Designing a nanobody against a single-stranded DNA-binding protein

The target is a single-stranded DNA-binding protein from a bacterium of the PVC group, and the sequence used may be just one domain of it. The site of interest lies across several strands and their adjoining loops.

Target sequence: MASFNRVILMGNLTRDPDVRATGTTGMKVARLGIAVNERRKDRNGQIQDFPVFIDVDAWDKLAELCGQYLSKGRSILVEGRLQMDTWEKDGVRHQKLKVRASTIKFLPQGDRLNGGAPRQTAAESELGAAIAAPGAPAEPLENDPDNLPF

Starting nanobody: QVKLEESGGGLVQAGGSLRLSCAASERTDDTSSMAWFRQAPGAEREFVAVIPGLGGSTYYADSVKGRFTISRDNAKVTVYLQMNNLKREDTAVYFCAVALDGGDPDRLSDYDYWGQGTQVTVSS

Here is the predicted structure of the unmutated complex.
């Protein structure tokens, strides 16, 4: 039957955006790494962070905005869809999920808004100050064959 | 679901001009890119031109730069391809496509909706 593919994530950049031009058309693409944390108590009652690390691709105008206004630690709200990259290296097939962003909202730095406040769209946002994200290196996309410069 | 209908194809002499239209069944979002591809007999479908969402710049395949112009109406319901100085190698079925979230212009799988195609034949 019909399928449905939508994802909404809020998290912090684990690194500065990586913005490049594609070799075929020169269109800009930005790779973002974000961490989405869940704070939970462990067996000993200690609060621990349980992060999920997700790569996000943004294209053209959105990519330019990400490179201009985002840096490591910034908080963002992303809506998009999952996309699977597949490649082979030394006879081994690799797969990696990423998000292809539809919209990105740049969230305010250092001042958490109360619930119920509407969030601005990425195209209309003023940048807020970065909120520090849990540090983990983003995994690079290995051997994306012909279309991405990474 | 968006339906796309191409029109304006036909037979034209080399050196001539033709204007293709692609009507969408409903308005696309501001983030959507609209593009033209083409497929000659026995060949793979190839990128021709794209007009990105969010006011981005147009992009063209090297083989058509300076001869073809992509444009879009204010309501974002119709995209056009003006083809000037047509050559025999431009003979193909031309397809309109929409990518809802942008994407790599050359990657066919990044386009979400496709038209049925319109035949363009350039005679010598």
């Amino acid at each position: 039957m019909a399928s449905f593919n939508r994802v909404i994530l809020m998290g912090n950049l684990t690194r500065d955006p990586d913005v490049r031009a594609t070799g075929t058309t020169g269109m800009k693409v930005a790779r973002l790494g974000i961490a989405v944390n869940e704070r939970r108590k462990d067996r000993n009652g200690q609060i621990q962070d349980f992060p999920v690390f997700i790569d996000v691709d943004a294209w053209d105008k959105l990519a330019e905005l990400c490179g201009q206004y985002l840096s490591k630690g910034r908080s963002i709200l992303v809506e998009g869809r999952l996309q699977m990259d597949t490649w082979e290296k030394d006879g081994v097939r690799h797969q990696k999920l990423k998000v292809r962003a539809s919209t990105i909202k740049f969230l305010p730095q250092g001042d958490r808004l109360n619930g119920g406040a509407p969030r601005q769209t990425a195209a209309e946002s003023e940048l807020g100050a970065a909120i520090a994200a849990p540090g983990a290196p983003a995994e690079p996309l290995e051997n994306d064959p012909d279309n991405l410069p990474f | 679901q968006v339906k796309l209908e191409e029109s304006g194809g036909g037979l034209v002499q080399a050196g001539g001009s033709l204007r293709l239209s692609c009507a969408a069944s409903e308005r696309t979002d501001d983030t959507s890119s609209m593009a033209w591809f083409r497929q000659a007999p026995g060949a793979e479908r190839e990128f021709v031109a794209v007009i990105p969402g969010l006011g981005g710049s147009t992009y063209y395949a090297d083989s058509v730069k300076g001869r073809f112009t992509i444009s879009r109406d204010n309501a974002k319901v119709t995209v056009y391809l003006q083809m000037n100085n047509l050559k025999r190698e431009d003979t193909a079925v031309y397809f309109c496509a929409v990518a809802l979230d942008g994407g790599d212009p050359d990657r066919l799988s990044d386009y979400d909706y496709w038209g049925q195609g319109t035949q363009v034949t350039v005679s010598s």

Positions are numbered sequentially along each chain, without an antibody numbering scheme. All structures and binding changes here come from a prediction model, and none has been measured.

The nanobody's CDR2 loop starts out against the target's T25, M27 and D60. Its acidic CDR3 loop reaches target residues including W59, Q83 and the basic R81 and R100. Each variant is made from the working design, the best so far, and compared with it.

What happens with L to A at position 54, where the CDR2 leucine only grazes the target's K61? Predicted affinity holds level, and the starting sequence remains the working design. The alanine makes no lasting contact, and the binder's D112 loses its salt bridge to the target's R100. Neither that bridge nor the leucine seems to contribute much.

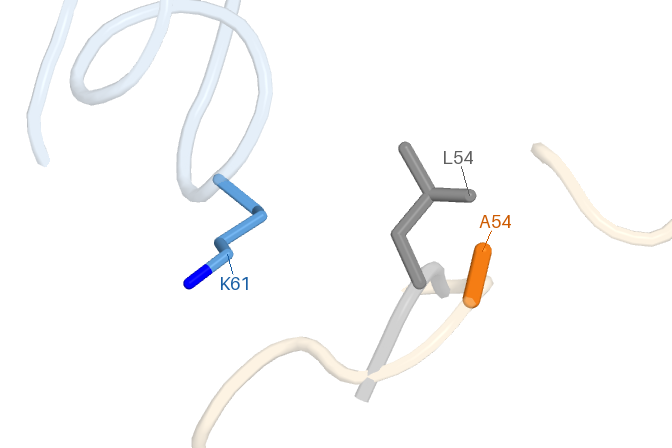
L to A at position 54 near the target's K61, with the old side chain gray, the new one orange and target residues blue. The close-ups each come from a single predicted structure, whose polar contacts are dashed; the description keeps to bonds found in a majority of the models.

How does CDR3 take G to A at position 103 together with D to R at position 110? The glycine brushes the target's M27, W59 and R100, while the aspartate hydrogen-bonds to its Q83 and forms a salt bridge with its R100. The pair is predicted to impair binding, and the model cannot place the nanobody reliably. Charge repulsion from R100 or crowding at 103 could each be responsible.

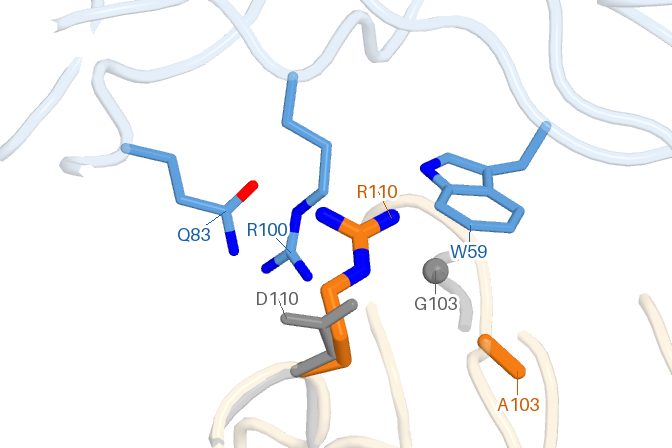
D to R at position 110 and G to A at position 103, laid onto the earlier pose with the target's W59, Q83 and R100.

What about P to L at position 52, where a CDR2 proline rests against the target's D60? This variant comes out behind in the prediction, with no dependable binding arrangement. A longer, greasy side chain is probably a poor neighbor for a carboxylate.

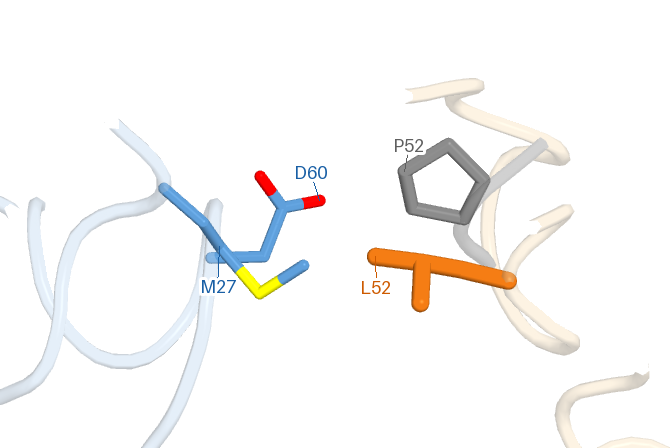
P to L at position 52, with the target's M27 and D60.

And P to F at position 52, which sets an aromatic ring in place of that same proline beside the target's D60? Predicted affinity falls, and the placement is again uncertain. Like leucine, phenylalanine adds bulk and has no hydrogen bond to offer the aspartate.

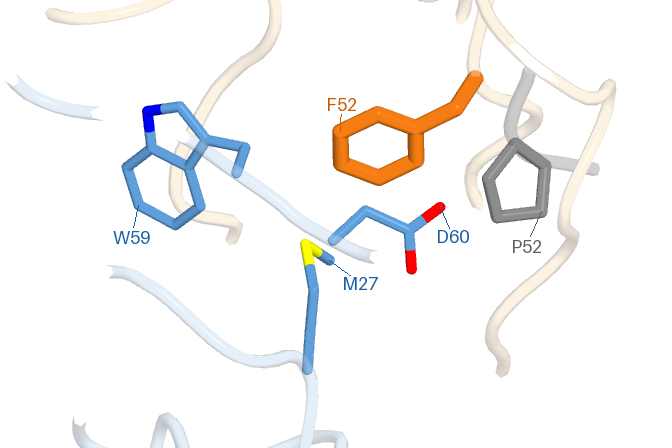
P to F at position 52, with the target's M27, W59 and D60.

What does G to K at position 103 do alone, given the glycine's light touch on the target's M27, W59 and R100? It is predicted to impair binding, and no convincing complex emerges. Lysine may be too large, may be repelled by the target's arginines, or may disturb a turn that needs glycine's flexibility.

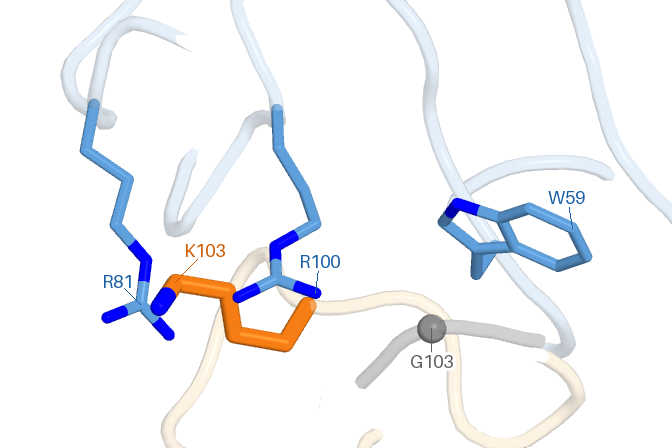
G to K at position 103, laid onto the earlier pose with the target's W59, R81 and R100.

Next is P to N at position 105: what follows from replacing a CDR3 proline that lies against the target's T25 and M27? The variant falls behind in the prediction and has no reliable pose. Proline likely supplies both a nonpolar surface for the methionine and a stiff backbone, which asparagine lacks.

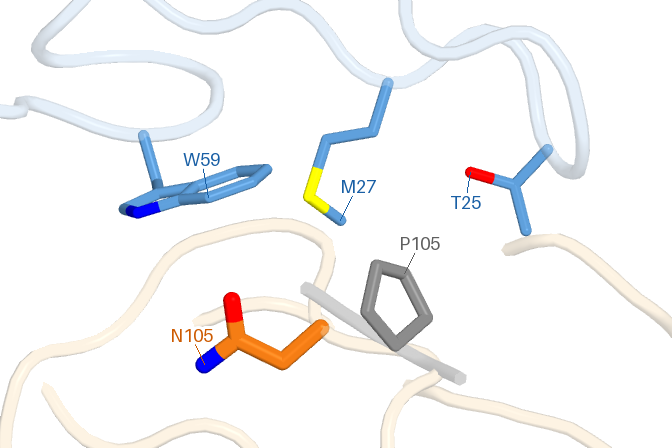
P to N at position 105, laid onto the earlier pose with the target's T25, M27 and W59.

How do two serines fare, L to S at position 54 and G to S at position 103? The leucine skims the target's K61, and the glycine its M27, W59 and R100. Predicted affinity drops, and the model is unsure where the nanobody sits. Since position 54 tolerates alanine, suspicion falls on 103, though the pair does not isolate it.

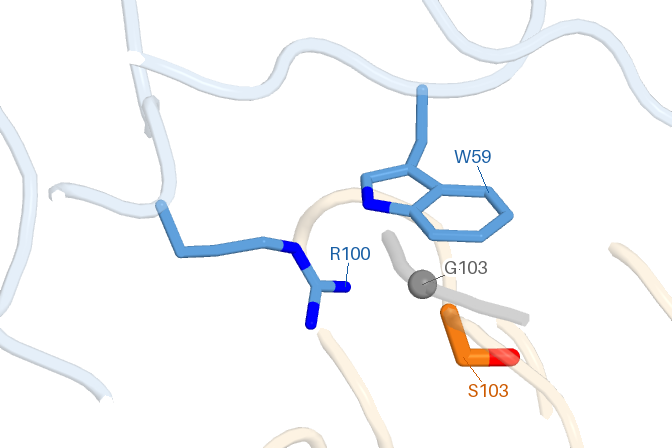
G to S at position 103, with the target's W59 and R100.

What of P to T at position 52, another replacement for the proline against the target's D60? This is predicted to improve binding greatly, and it becomes the working design. Threonine keeps the close contact with D60 and adds a hydrogen bond to it. A compact side chain with a hydroxyl apparently suits this spot where bulky nonpolar ones do not. The gain comes even though the binder's D106 loses its hydrogen bond to the target's T24, and its D112 the salt bridge to R100.

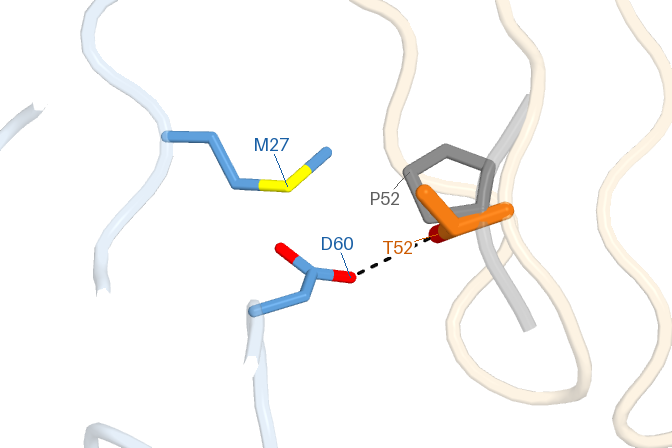
P to T at position 52, with the target's M27 and D60.

With T52 in the binder, what does G to R at position 102 bring, where the CDR3 glycine hardly reaches the target's R100? It comes out ahead in the prediction and is carried forward. The nanobody repositions, the new arginine lies against the target's D60, and the binder's R107 settles against the target's Q83. Added contact and a positive charge near an acidic residue may both help, although no salt bridge to D60 appears.

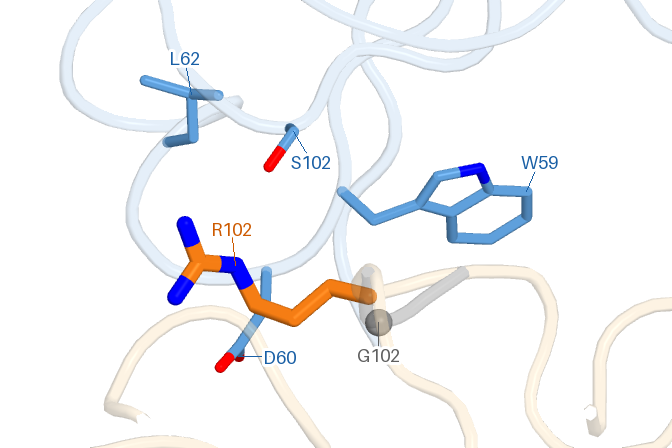
G to R at position 102, with the target's W59, D60, L62 and S102.

What happens with D to G at position 104, removing a CDR3 side chain that leans on the target's W59? Predicted affinity falls sharply. Glycine scarcely meets the tryptophan, and the binding arrangement changes. The binder's R107 leaves the target's Q83 and M84 backbone for D146 and L148 near its C-terminus. The aspartate may help hold the loop in place as well as touching W59.

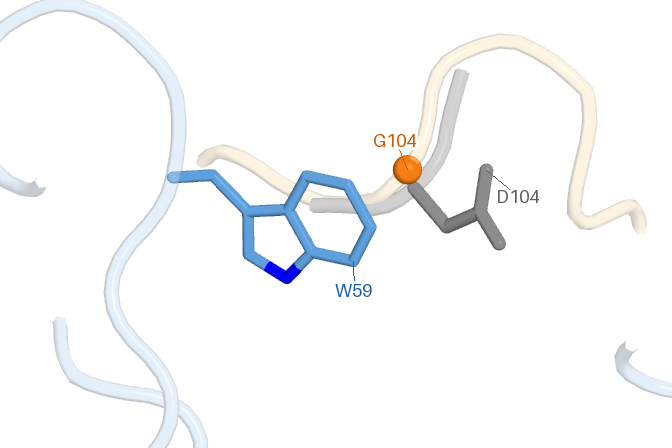
D to G at position 104, with the target's W59.

How about Y to F at position 59 combined with G to S at position 103? The binder's tyrosine contacts the target's T25, M27 and D60 and hydrogen-bonds to D60, while the glycine lightly touches M27, W59 and R100. The pair lands far behind in the prediction, without a trustworthy pose. Losing the tyrosine hydroxyl could matter, but every variant with a side chain at 103 has done poorly, so the blame cannot be assigned.

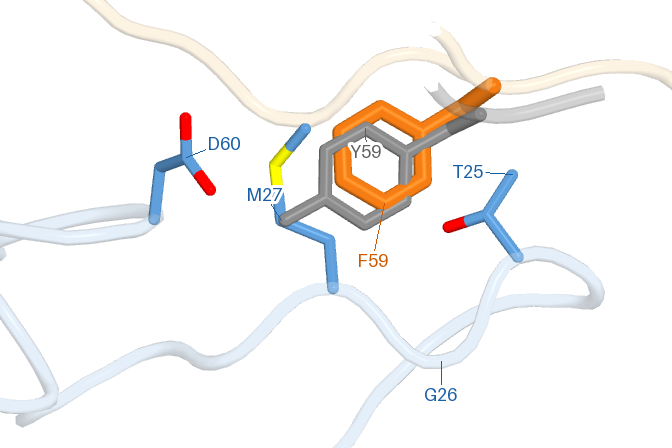
Y to F at position 59, with the target's T25, G26, M27 and D60.

What does D to F at position 104 do to the aspartate's contact with the target's W59? It is predicted to impair binding severely, and the model finds no secure placement. Aromatic rings often pair well, but both removing and enlarging this side chain are costly, suggesting that aspartate's size or polarity matters.

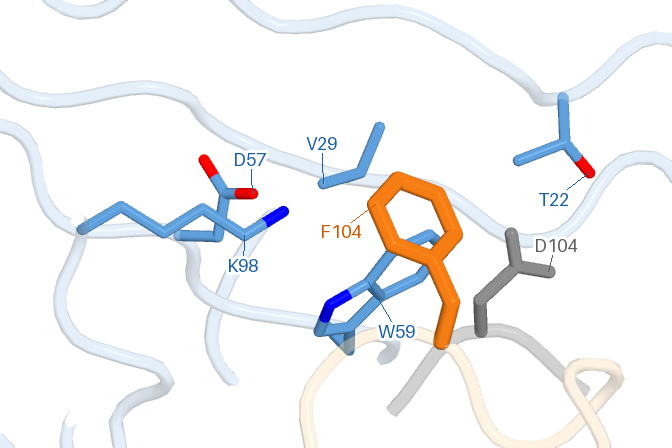
D to F at position 104, laid onto the earlier pose with the target's T22, V29, D57, W59 and K98.

What comes of G to P at position 55 with D to E at position 106? The CDR2 glycine has no regular partner on the target, and the CDR3 aspartate is again hydrogen-bonded to the target's T24 in the working design. Predicted affinity rises, and both replacements are kept. In a somewhat altered pose, the longer glutamate retains the hydrogen bond and also nestles against T24. The proline makes no lasting contact but might stiffen CDR2. Either could account for the gain.

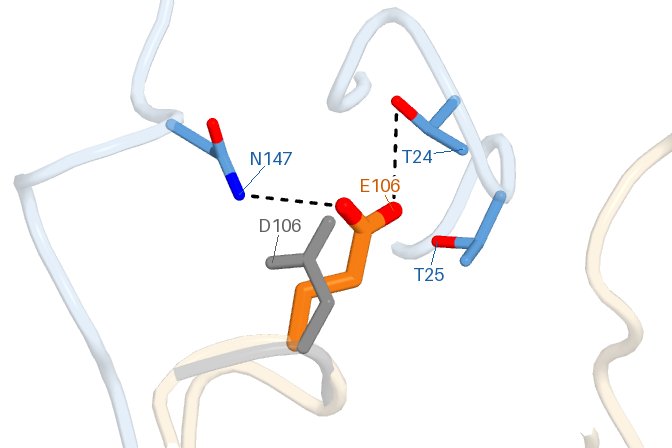
D to E at position 106, with the old binder laid onto the new pose and the target's T24, T25 and N147.

How does L to A at position 54 behave in this setting, where the leucine has no persistent target contact? Predicted binding is essentially unchanged, so the leucine stays. The nanobody moves, but alanine finds no partner either, consistent with a position outside the interface.

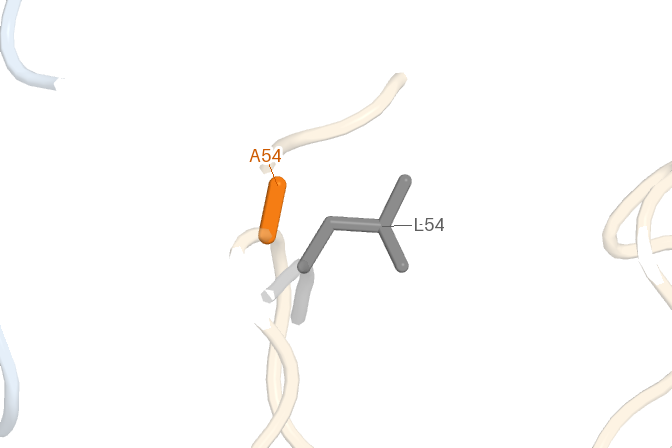
L to A at position 54, with no target residue near enough to draw.

What about D to N at position 110, neutralizing the aspartate that hydrogen-bonds to the target's Q83 and forms a salt bridge with its R100? The prediction comes out about even, and the aspartate is retained. Asparagine hydrogen-bonds to both residues and keeps the backbone bond to R100, while the binder's P105 loses touch with the target's T25. Hydrogen bonding seems able to stand in for the charge here.

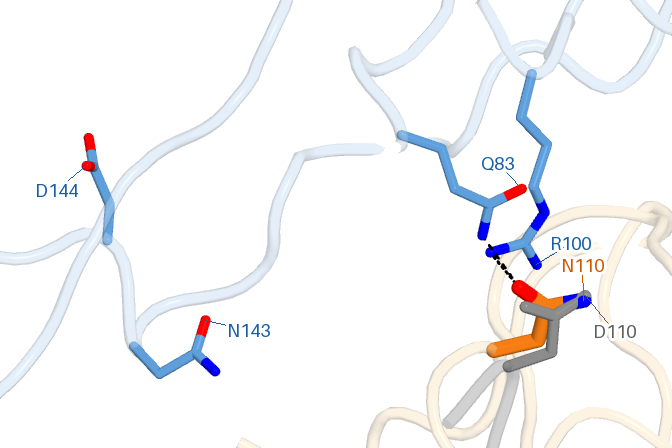
D to N at position 110, with the target's Q83, R100, N143 and D144.

The best design overall carries P to T at position 52, G to P at position 55, G to R at position 102 and D to E at position 106. It is predicted to bind far better than the start, with a confidently modelled interface.

Final nanobody: QVKLEESGGGLVQAGGSLRLSCAASERTDDTSSMAWFRQAPGAEREFVAVITGLPGSTYYADSVKGRFTISRDNAKVTVYLQMNNLKREDTAVYFCAVALDRGDPERLSDYDYWGQGTQVTVSS

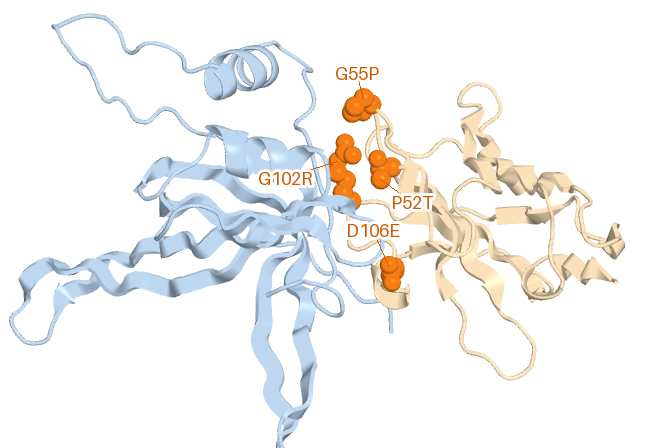
The whole final complex, with the target pale blue, the binder pale orange and the side chains that differ from the start as orange spheres.

For this target, the predictions favor a compact hydrogen-bonding residue at binder position 52, where threonine joins the binder's Y59 in engaging the target's D60. In CDR3 they favor arginine at 102, aspartate at 104 and proline at 105, all of which touch the target's W59 in the final model, with the proline also covering T25 and M27. Glutamate at 106, against the target's T24, is favored in company with proline at 55.

Position 110 accepts aspartate or asparagine to bond with the target's Q83 and R100, and position 54 accepts leucine or alanine. The binder's D101 and D112 pair with the target's R81, and its R107 with D85, although these positions go untested. The predictions argue against bulky nonpolar residues at 52, glycine or phenylalanine at 104, and asparagine at 105. Glycine is the safest choice at 103, though only lysine is tested there alone.